Substitutions in a minibinder against an ERF superfamily protein

The target is an ERF superfamily protein, possibly a single domain of it: MEIYKKLLNIQKEVKGLSKDKSSHNYDYVTGNKLLSFIKPIMDEQGLLLKTEILDIENTRQDYKTKFGEKSEILSKVMMRFTWVDTETGETDVNLFGANGQNDWEKGLGSALTYAERYFLLKYFHIATDEDDVDNAERKQKEEEELKGNKERLLERLKVCDSIEMLNKTFNDFSTSEKALTQSEKSTMHLAILNKSLTSCDTLEKLAATYKSFSKPEQTATVKIKDEMKLKLTPKTA

The starting binder has 76 residues: SEERRRIRRRYREAVEEEFERFKNALDELYRDYERSGGGDEADEEFIEHKDLLWAALAQALKQLYEQYEEELEELN

Predicted structure:
Amino acid sequence: MEIYKKLLNIQKEVKGLSKDKSSHNYDYVTGNKLLSFIKPIMDEQGLLLKTEILDIENTRQDYKTKFGEKSEILSKVMMRFTWVDTETGETDVNLFGANGQNDWEKGLGSALTYAERYFLLKYFHIATDEDDVDNAERKQKEEEELKGNKERLLERLKVCDSIEMLNKTFNDFSTSEKALTQSEKSTMHLAILNKSLTSCDTLEKLAATYKSFSKPEQTATVKIKDEMKLKLTPKTA
Amino acid sequence: SEERRRIRRRYREAVEEEFERFKNALDELYRDYERSGGGDEADEEFIEHKDLLWAALAQALKQLYEQYEEELEELN
Repeated sequence: MEIYKKLLNIQKEVKGLSKDKSSHNYDYVTGNKLLSFIKPIMDEQGLLLKTEILDIENTRQDYKTKFGEKSEILSKVMMRFTWVDTETGETDVNLFGANGQNDWEKGLGSALTYAERYFLLKYFHIATDEDDVDNAERKQKEEEELKGNKERLLERLKVCDSIEMLNKTFNDFSTSEKALTQSEKSTMHLAILNKSLTSCDTLEKLAATYKSFSKPEQTATVKIKDEMKLKLTPKTA
Repeated sequence: SEERRRIRRRYREAVEEEFERFKNALDELYRDYERSGGGDEADEEFIEHKDLLWAALAQALKQLYEQYEEELEELN
């Protein structure tokens, strides 16, 4: 598949970097800045890396300090990292778990930072694993079965014409069914929001519609809202 | 050609801007989540909202790639 040739090229570039650096510099590049290093290569080849949080588990750890009771959070996250070849539509899907423990602000952030960093390091060390040839047929069969189930679930979501109906239908799915369809559900959610904005024919309706959105929904749609505001604003004085 | 290089540079810069927008929005979402104190409902809301921001990023990146491809095709 064309996508794996592109990913192999990224691995070659990363391997060349490690040969040119001391162990101290190599750790810095691969651990903290690896994605920024490979971004130009991704752009050149039409690749993107999609990041999804599938599950979060938090466990409280309570203890005493001289100022009273204090809590830290152990955050366990399950993530899905999907390489997308935007030229061919080919994808490479990877599940990955990570942990972080800190105060409330840092626990989840630590887990997500660890997951992305370690995924990239592990992925590009594994990208040339030729023993996966025998497993490729099992992997492909499993993917075809999941695709059939996924398409059935997506048909149920496609008939939804409101956020409320979409959420109600999606919330009836099992955890695994949610994981299979969460990306497309989110795309449908965004499309419904965008349609409600582009259907506005006055600045007053636009403002009221946008104000009714949640904060993340506002962030996700702000570009379209601003474009509609400009379109609906009279030009003449 | 030089025009092809200009098209690629504009594309790369636009993509970087969209990733920075996404990163900033995600950082704010983490802060809101942590202020909520967590729990099953807050966890599900965080996942839903992060996926919504990801869908917005994916839409923006797709549109940028389509514009980039169209501009390259018009040079031919």

The target site includes a charged helical stretch (K39, D43, E44), strand residues from L48 to N58, and a largely hydrophobic group (W104, L108, L112). Further helices contribute residues between Q182 and N194 and between K215 and I224. Every structure and outcome here is a computed prediction, with no binding measurements behind it. Each variant is made from the best design so far, called the reference, and compared with it.

1. G37H replaces a glycine in a binder loop. Its contacts are unknown, since the starting design cannot be placed reliably on the target. The substitution is predicted to be tolerated, with no real gain. The placement remains uncertain, so there are no contacts to interpret, and G37 stays.

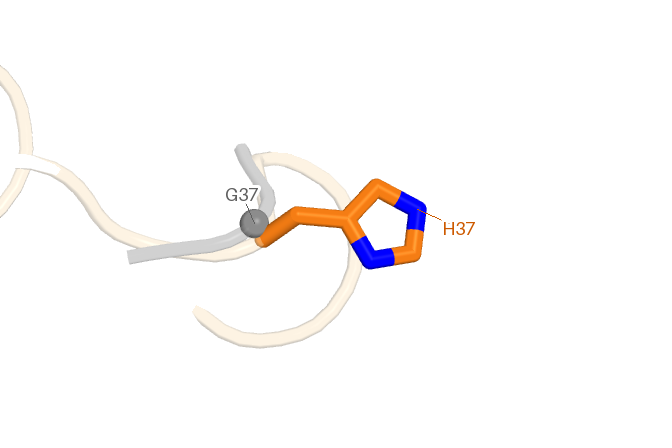
G37H, with the old binder overlaid on the new pose, the old side chain in gray and the new in orange; target residues, otherwise blue, are too distant to draw. Here and below, any dashes link polar atoms that lie close in one sampled model; a bond that most other predictions lack is treated as absent in the text.

2. L53F changes a leucine in the binder's second helix, again with no known contacts. By the model, this variant is more likely to bind, and it becomes the reference. F53 rests against target P216 and T219. Aromatic rings often stack well on proline, which may help the binder settle into a defined position.

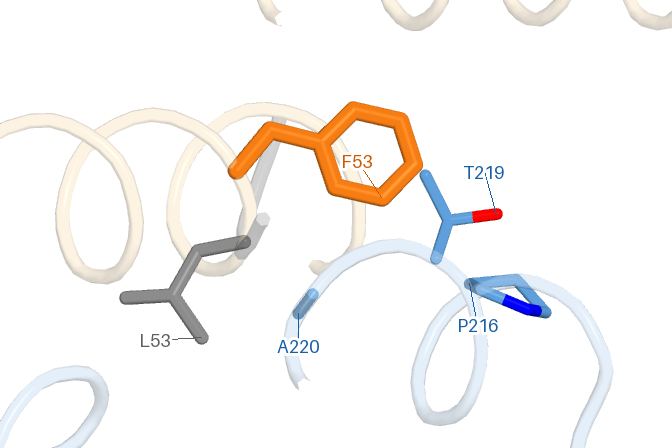
L53F beside target P216, T219 and A220.

3. D51S replaces a second-helix aspartate that lies against target Q182. The change is predicted to be strongly advantageous and is carried forward. The binder shifts, and S51 keeps that contact while hydrogen bonding to the Q182 backbone and to target S186. A small, neutral hydroxyl probably suits this spot because it can donate hydrogen bonds as well as accept them, unlike a carboxylate.

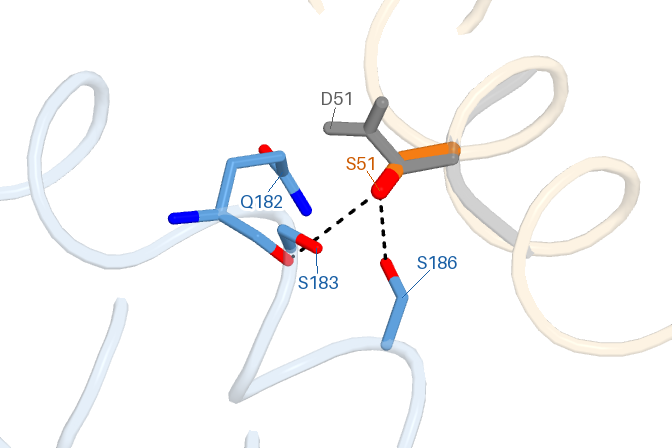
D51S overlaid in the new pose, with target Q182, S183 and S186.

4. A55I enlarges a second-helix alanine that touches target S186. The modelled likelihood of binding hardly moves, so A55 stays. In a shifted pose, isoleucine also reaches target T187 and L190, and binder R8 gains contacts, but binder Q59 loses target L190 and N194. The gains and losses may cancel.

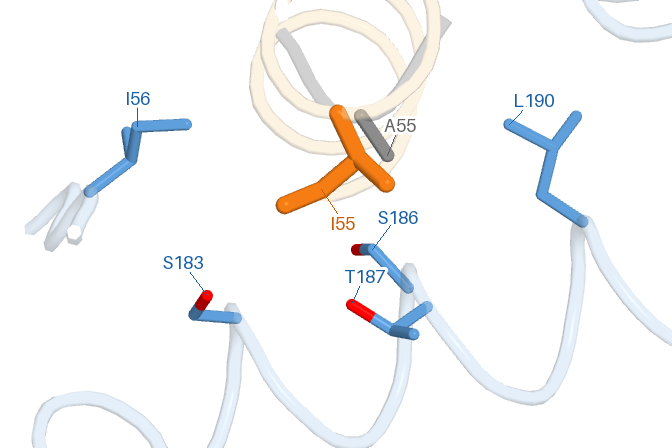
A55I overlaid in the new pose, near target S186, T187 and L190.

5. F46L swaps out a second-helix phenylalanine that has no consistent target contact. It is predicted to be tolerated, and the reference is unchanged. The binder moves and L46 meets target I53, a hydrophobic contact that apparently adds little.

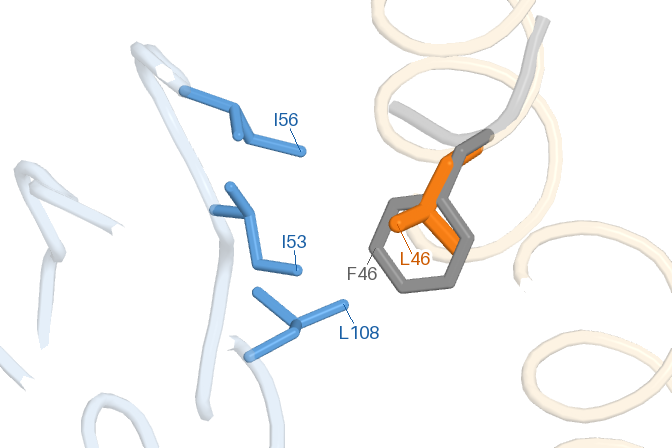
F46L overlaid in the new pose, with target I53, I56 and L108.

6. F22E puts a charge in the first helix, replacing a phenylalanine with no lasting partner on the target. The model makes this variant less likely to bind, and it is dropped. The pose shifts, but E22 has no regular partner either, so direct contacts do not explain the loss. The ring may support the binder's own fold.

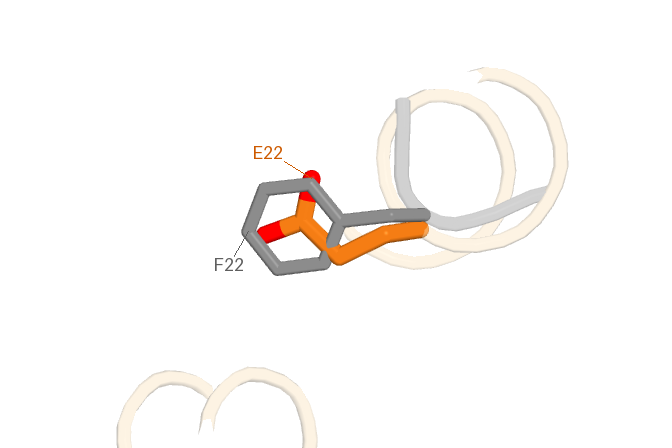
F22E overlaid in the new pose, with no target residue near enough to draw.

7. E34H, K50Y and Y65W arrive together, the first in helix one and the others in helix two. None of the old residues touches the target consistently. The combination is predicted to be advantageous, and all three enter the reference. In an adjusted pose, H34 packs and hydrogen bonds with target W104 and E105, Y50 hydrogen bonds to target T51 and leans on I53, and W65 covers target E44, Q45 and G46. Binder R8 also gains a salt bridge to target E44, and binder Y11 a hydrogen bond to the target D43 backbone, while binder I47 leaves target Q182. The broader interface probably helps, but no single substitution can take the credit.

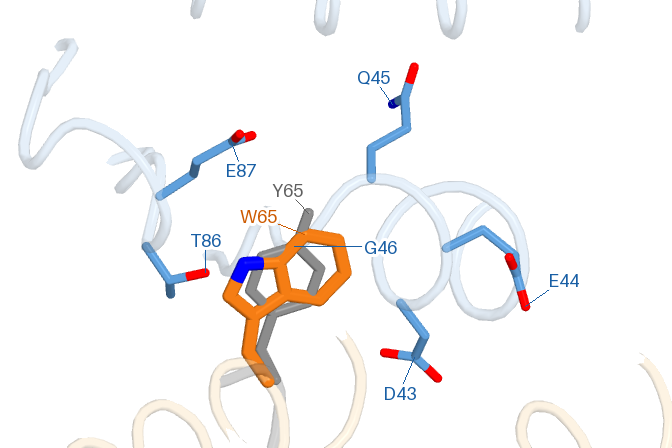
Y65W overlaid in the new pose, near target E44, Q45, G46 and E87.

8. E66R reverses the charge of a second-helix residue that does not steadily engage the target. Binding is predicted to be about as likely as before, and E66 stays. Arginine finds no lasting partner either, which may be why the charge matters little.

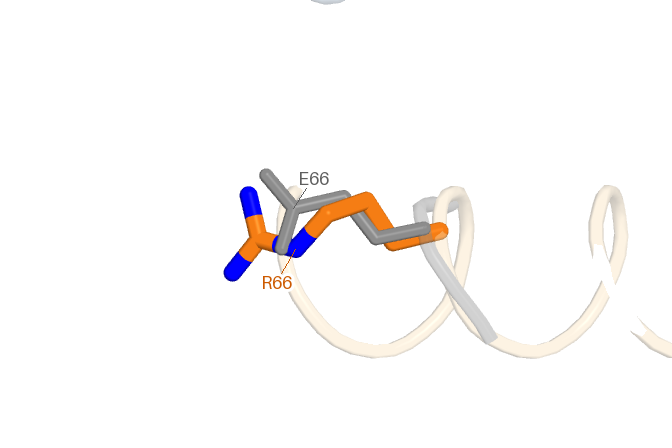
E66R, with no target residue within drawing distance.

9. Y33L removes a first-helix tyrosine that hydrogen bonds to target N58 and nestles against W104 and L108. This is predicted to be damaging, so Y33 is retained. Leucine holds none of those contacts, and as the binder shifts, its R8 trades target E44 for nearby residues and its Y11 loses the bond to target D43. Leucine probably lacks both the reach and the hydroxyl this position uses.

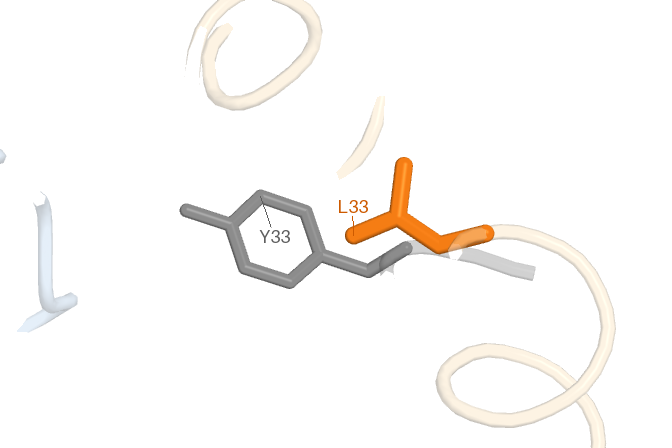
Y33L overlaid in the new pose, with no target residue close enough to show.

10. A58E adds an acid in the second helix, where alanine has no persistent target contact. The substitution is predicted to be tolerated, but is not kept. E58 forms a salt bridge with target K50, while binder R12 loses one with target E44, plausibly an even trade.

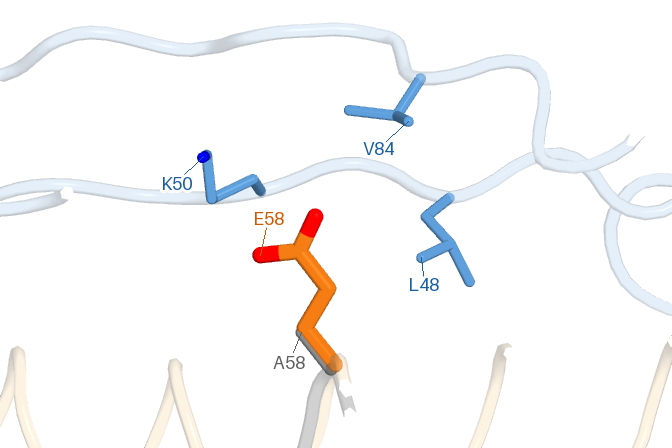
A58E with target L48, K50 and V84.

11. F19R replaces a first-helix ring lying against target K39. By the model, binding is neither more nor less likely, and F19 remains. Arginine preserves the packing and adds a salt bridge to target D43, but its positive charge close to K39 may offset that gain.

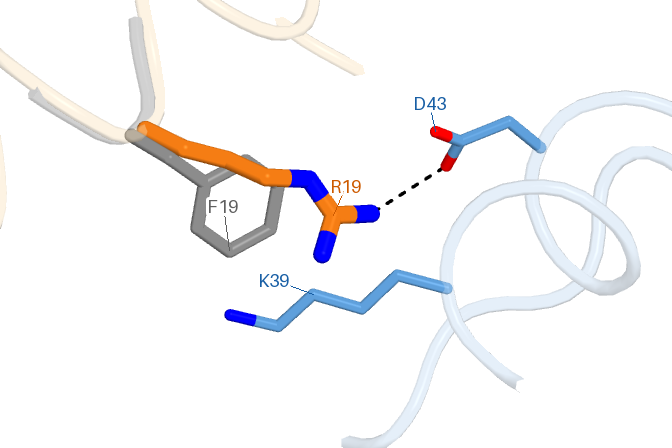
F19R beside target K39 and D43.

12. Y50E exchanges the binder tyrosine that contacts target T51 and I53. The variant is computed to be less likely to bind and is set aside. In a shifted pose, E50 hydrogen bonds to target N32 and pairs with R117. Binder Y11 moves from target D43 to I56 and N58, and binder R8 loses target E44. The new polar contacts apparently cannot replace a ring that fits against the strand.

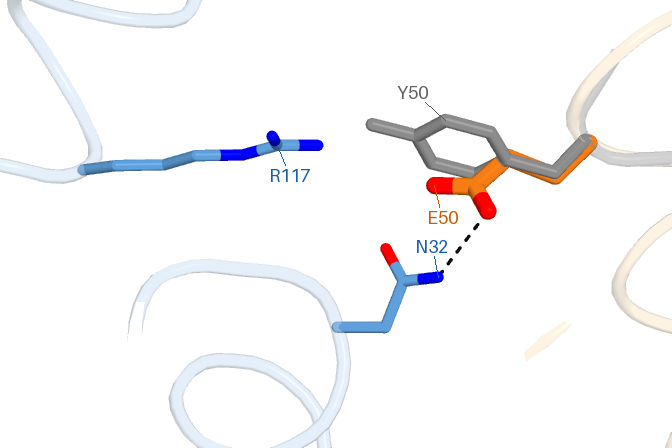
Y50E overlaid in the new pose, with target N32 and R117.

13. F19N returns to the binder phenylalanine on target K39. The substitution is predicted to be damaging and is discarded. N19 hydrogen bonds to target N58 as the first helix moves toward target I53 and I56, and binder R8 and Y11 lose their bonds to target E44 and D43. Since arginine is tolerated here, the position may need a side chain long enough to lie along K39, aromatic or otherwise.

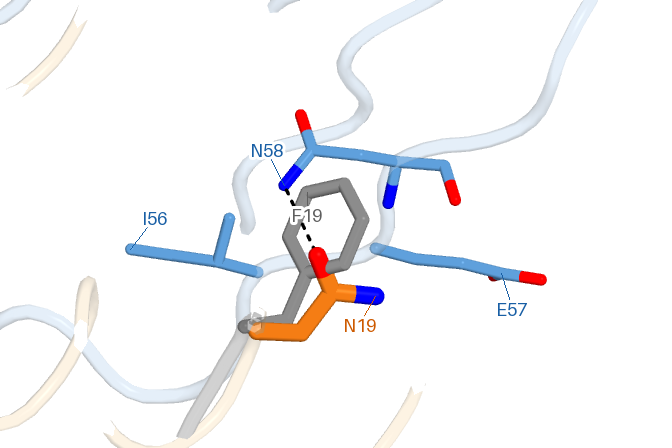
F19N overlaid in the new pose, with target I56, E57 and N58.

14. F53W enlarges the binder ring that sits on target P216 and T219. By the model, the variant is far less likely to bind, so F53 stays. Tryptophan keeps both contacts, reaches target A220 and hydrogen bonds to the P216 backbone, while binder I47 regains target Q182. These contacts do not explain the drop. One possibility is that phenylalanine fills the space better than leucine, while the bulkier indole strains the fit.

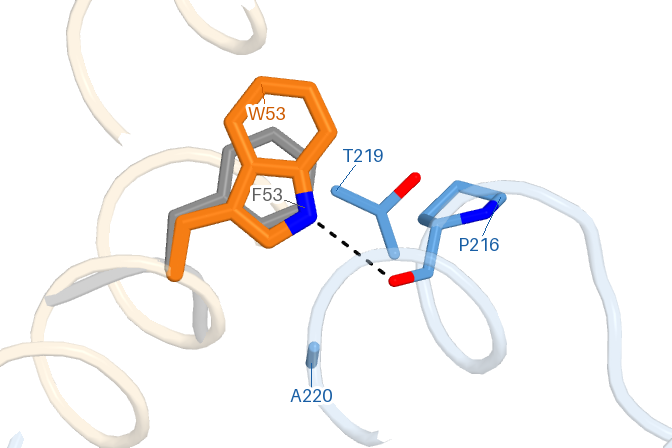
F53W with target P216, T219 and A220.

15. L52E replaces a second-helix leucine seated among target H189, L190, E217 and A220. It is predicted to be damaging and is not adopted. The binder takes a different pose, in which E52 has no stable target contact. Burying a charge near target E217, itself acidic, is probably costly.

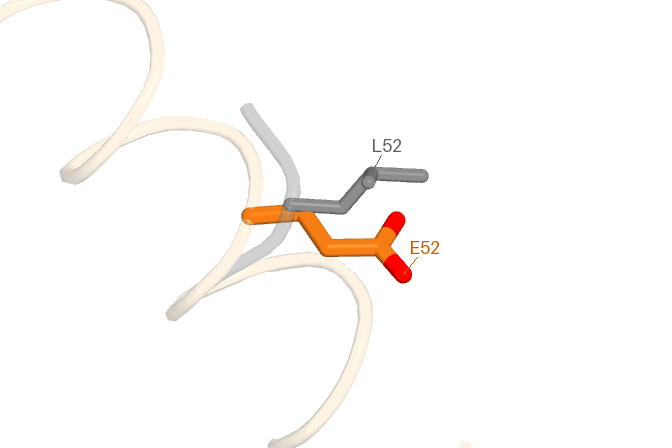
L52E overlaid in the new pose, with no target residue in drawing range.

The best design is variant 7, which carries E34H, K50Y, D51S, L53F and Y65W. Its interface is confidently predicted, and by the model it is far more likely to bind than the start.

Its sequence is: SEERRRIRRRYREAVEEEFERFKNALDELYRDYHRSGGGDEADEEFIEHYSLFWAALAQALKQLWEQYEEELEELN

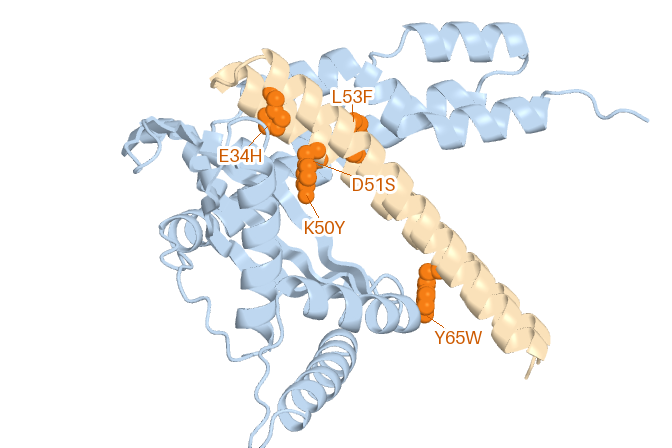
The final complex, with the target in pale blue, the binder in pale orange and the side chains changed from the start as orange spheres.

For this target, the predictions favor a closely fitted stretch of the binder's second helix: a small hydroxyl at 51 for target Q182 and S186, a hydrophobic side chain at 52 for the patch around target L190, and phenylalanine at 53 over target P216. They also favor binder tyrosines at 33 and 50, each combining packing with a hydrogen bond, and a long side chain at 19 against target K39. Binder H34 and W65 extend the interface, though their separate worth is unknown. Binder W54 on the target strand and R8 and R12 at target E44 also make modelled contacts, but are never varied.

The predictions argue against glutamate at binder positions 22, 50 and 52, asparagine at 19, leucine at 33 and, above all, tryptophan at 53. Extra salt bridges or added bulk bring no expected benefit here when they cost a contact elsewhere or put like charges together.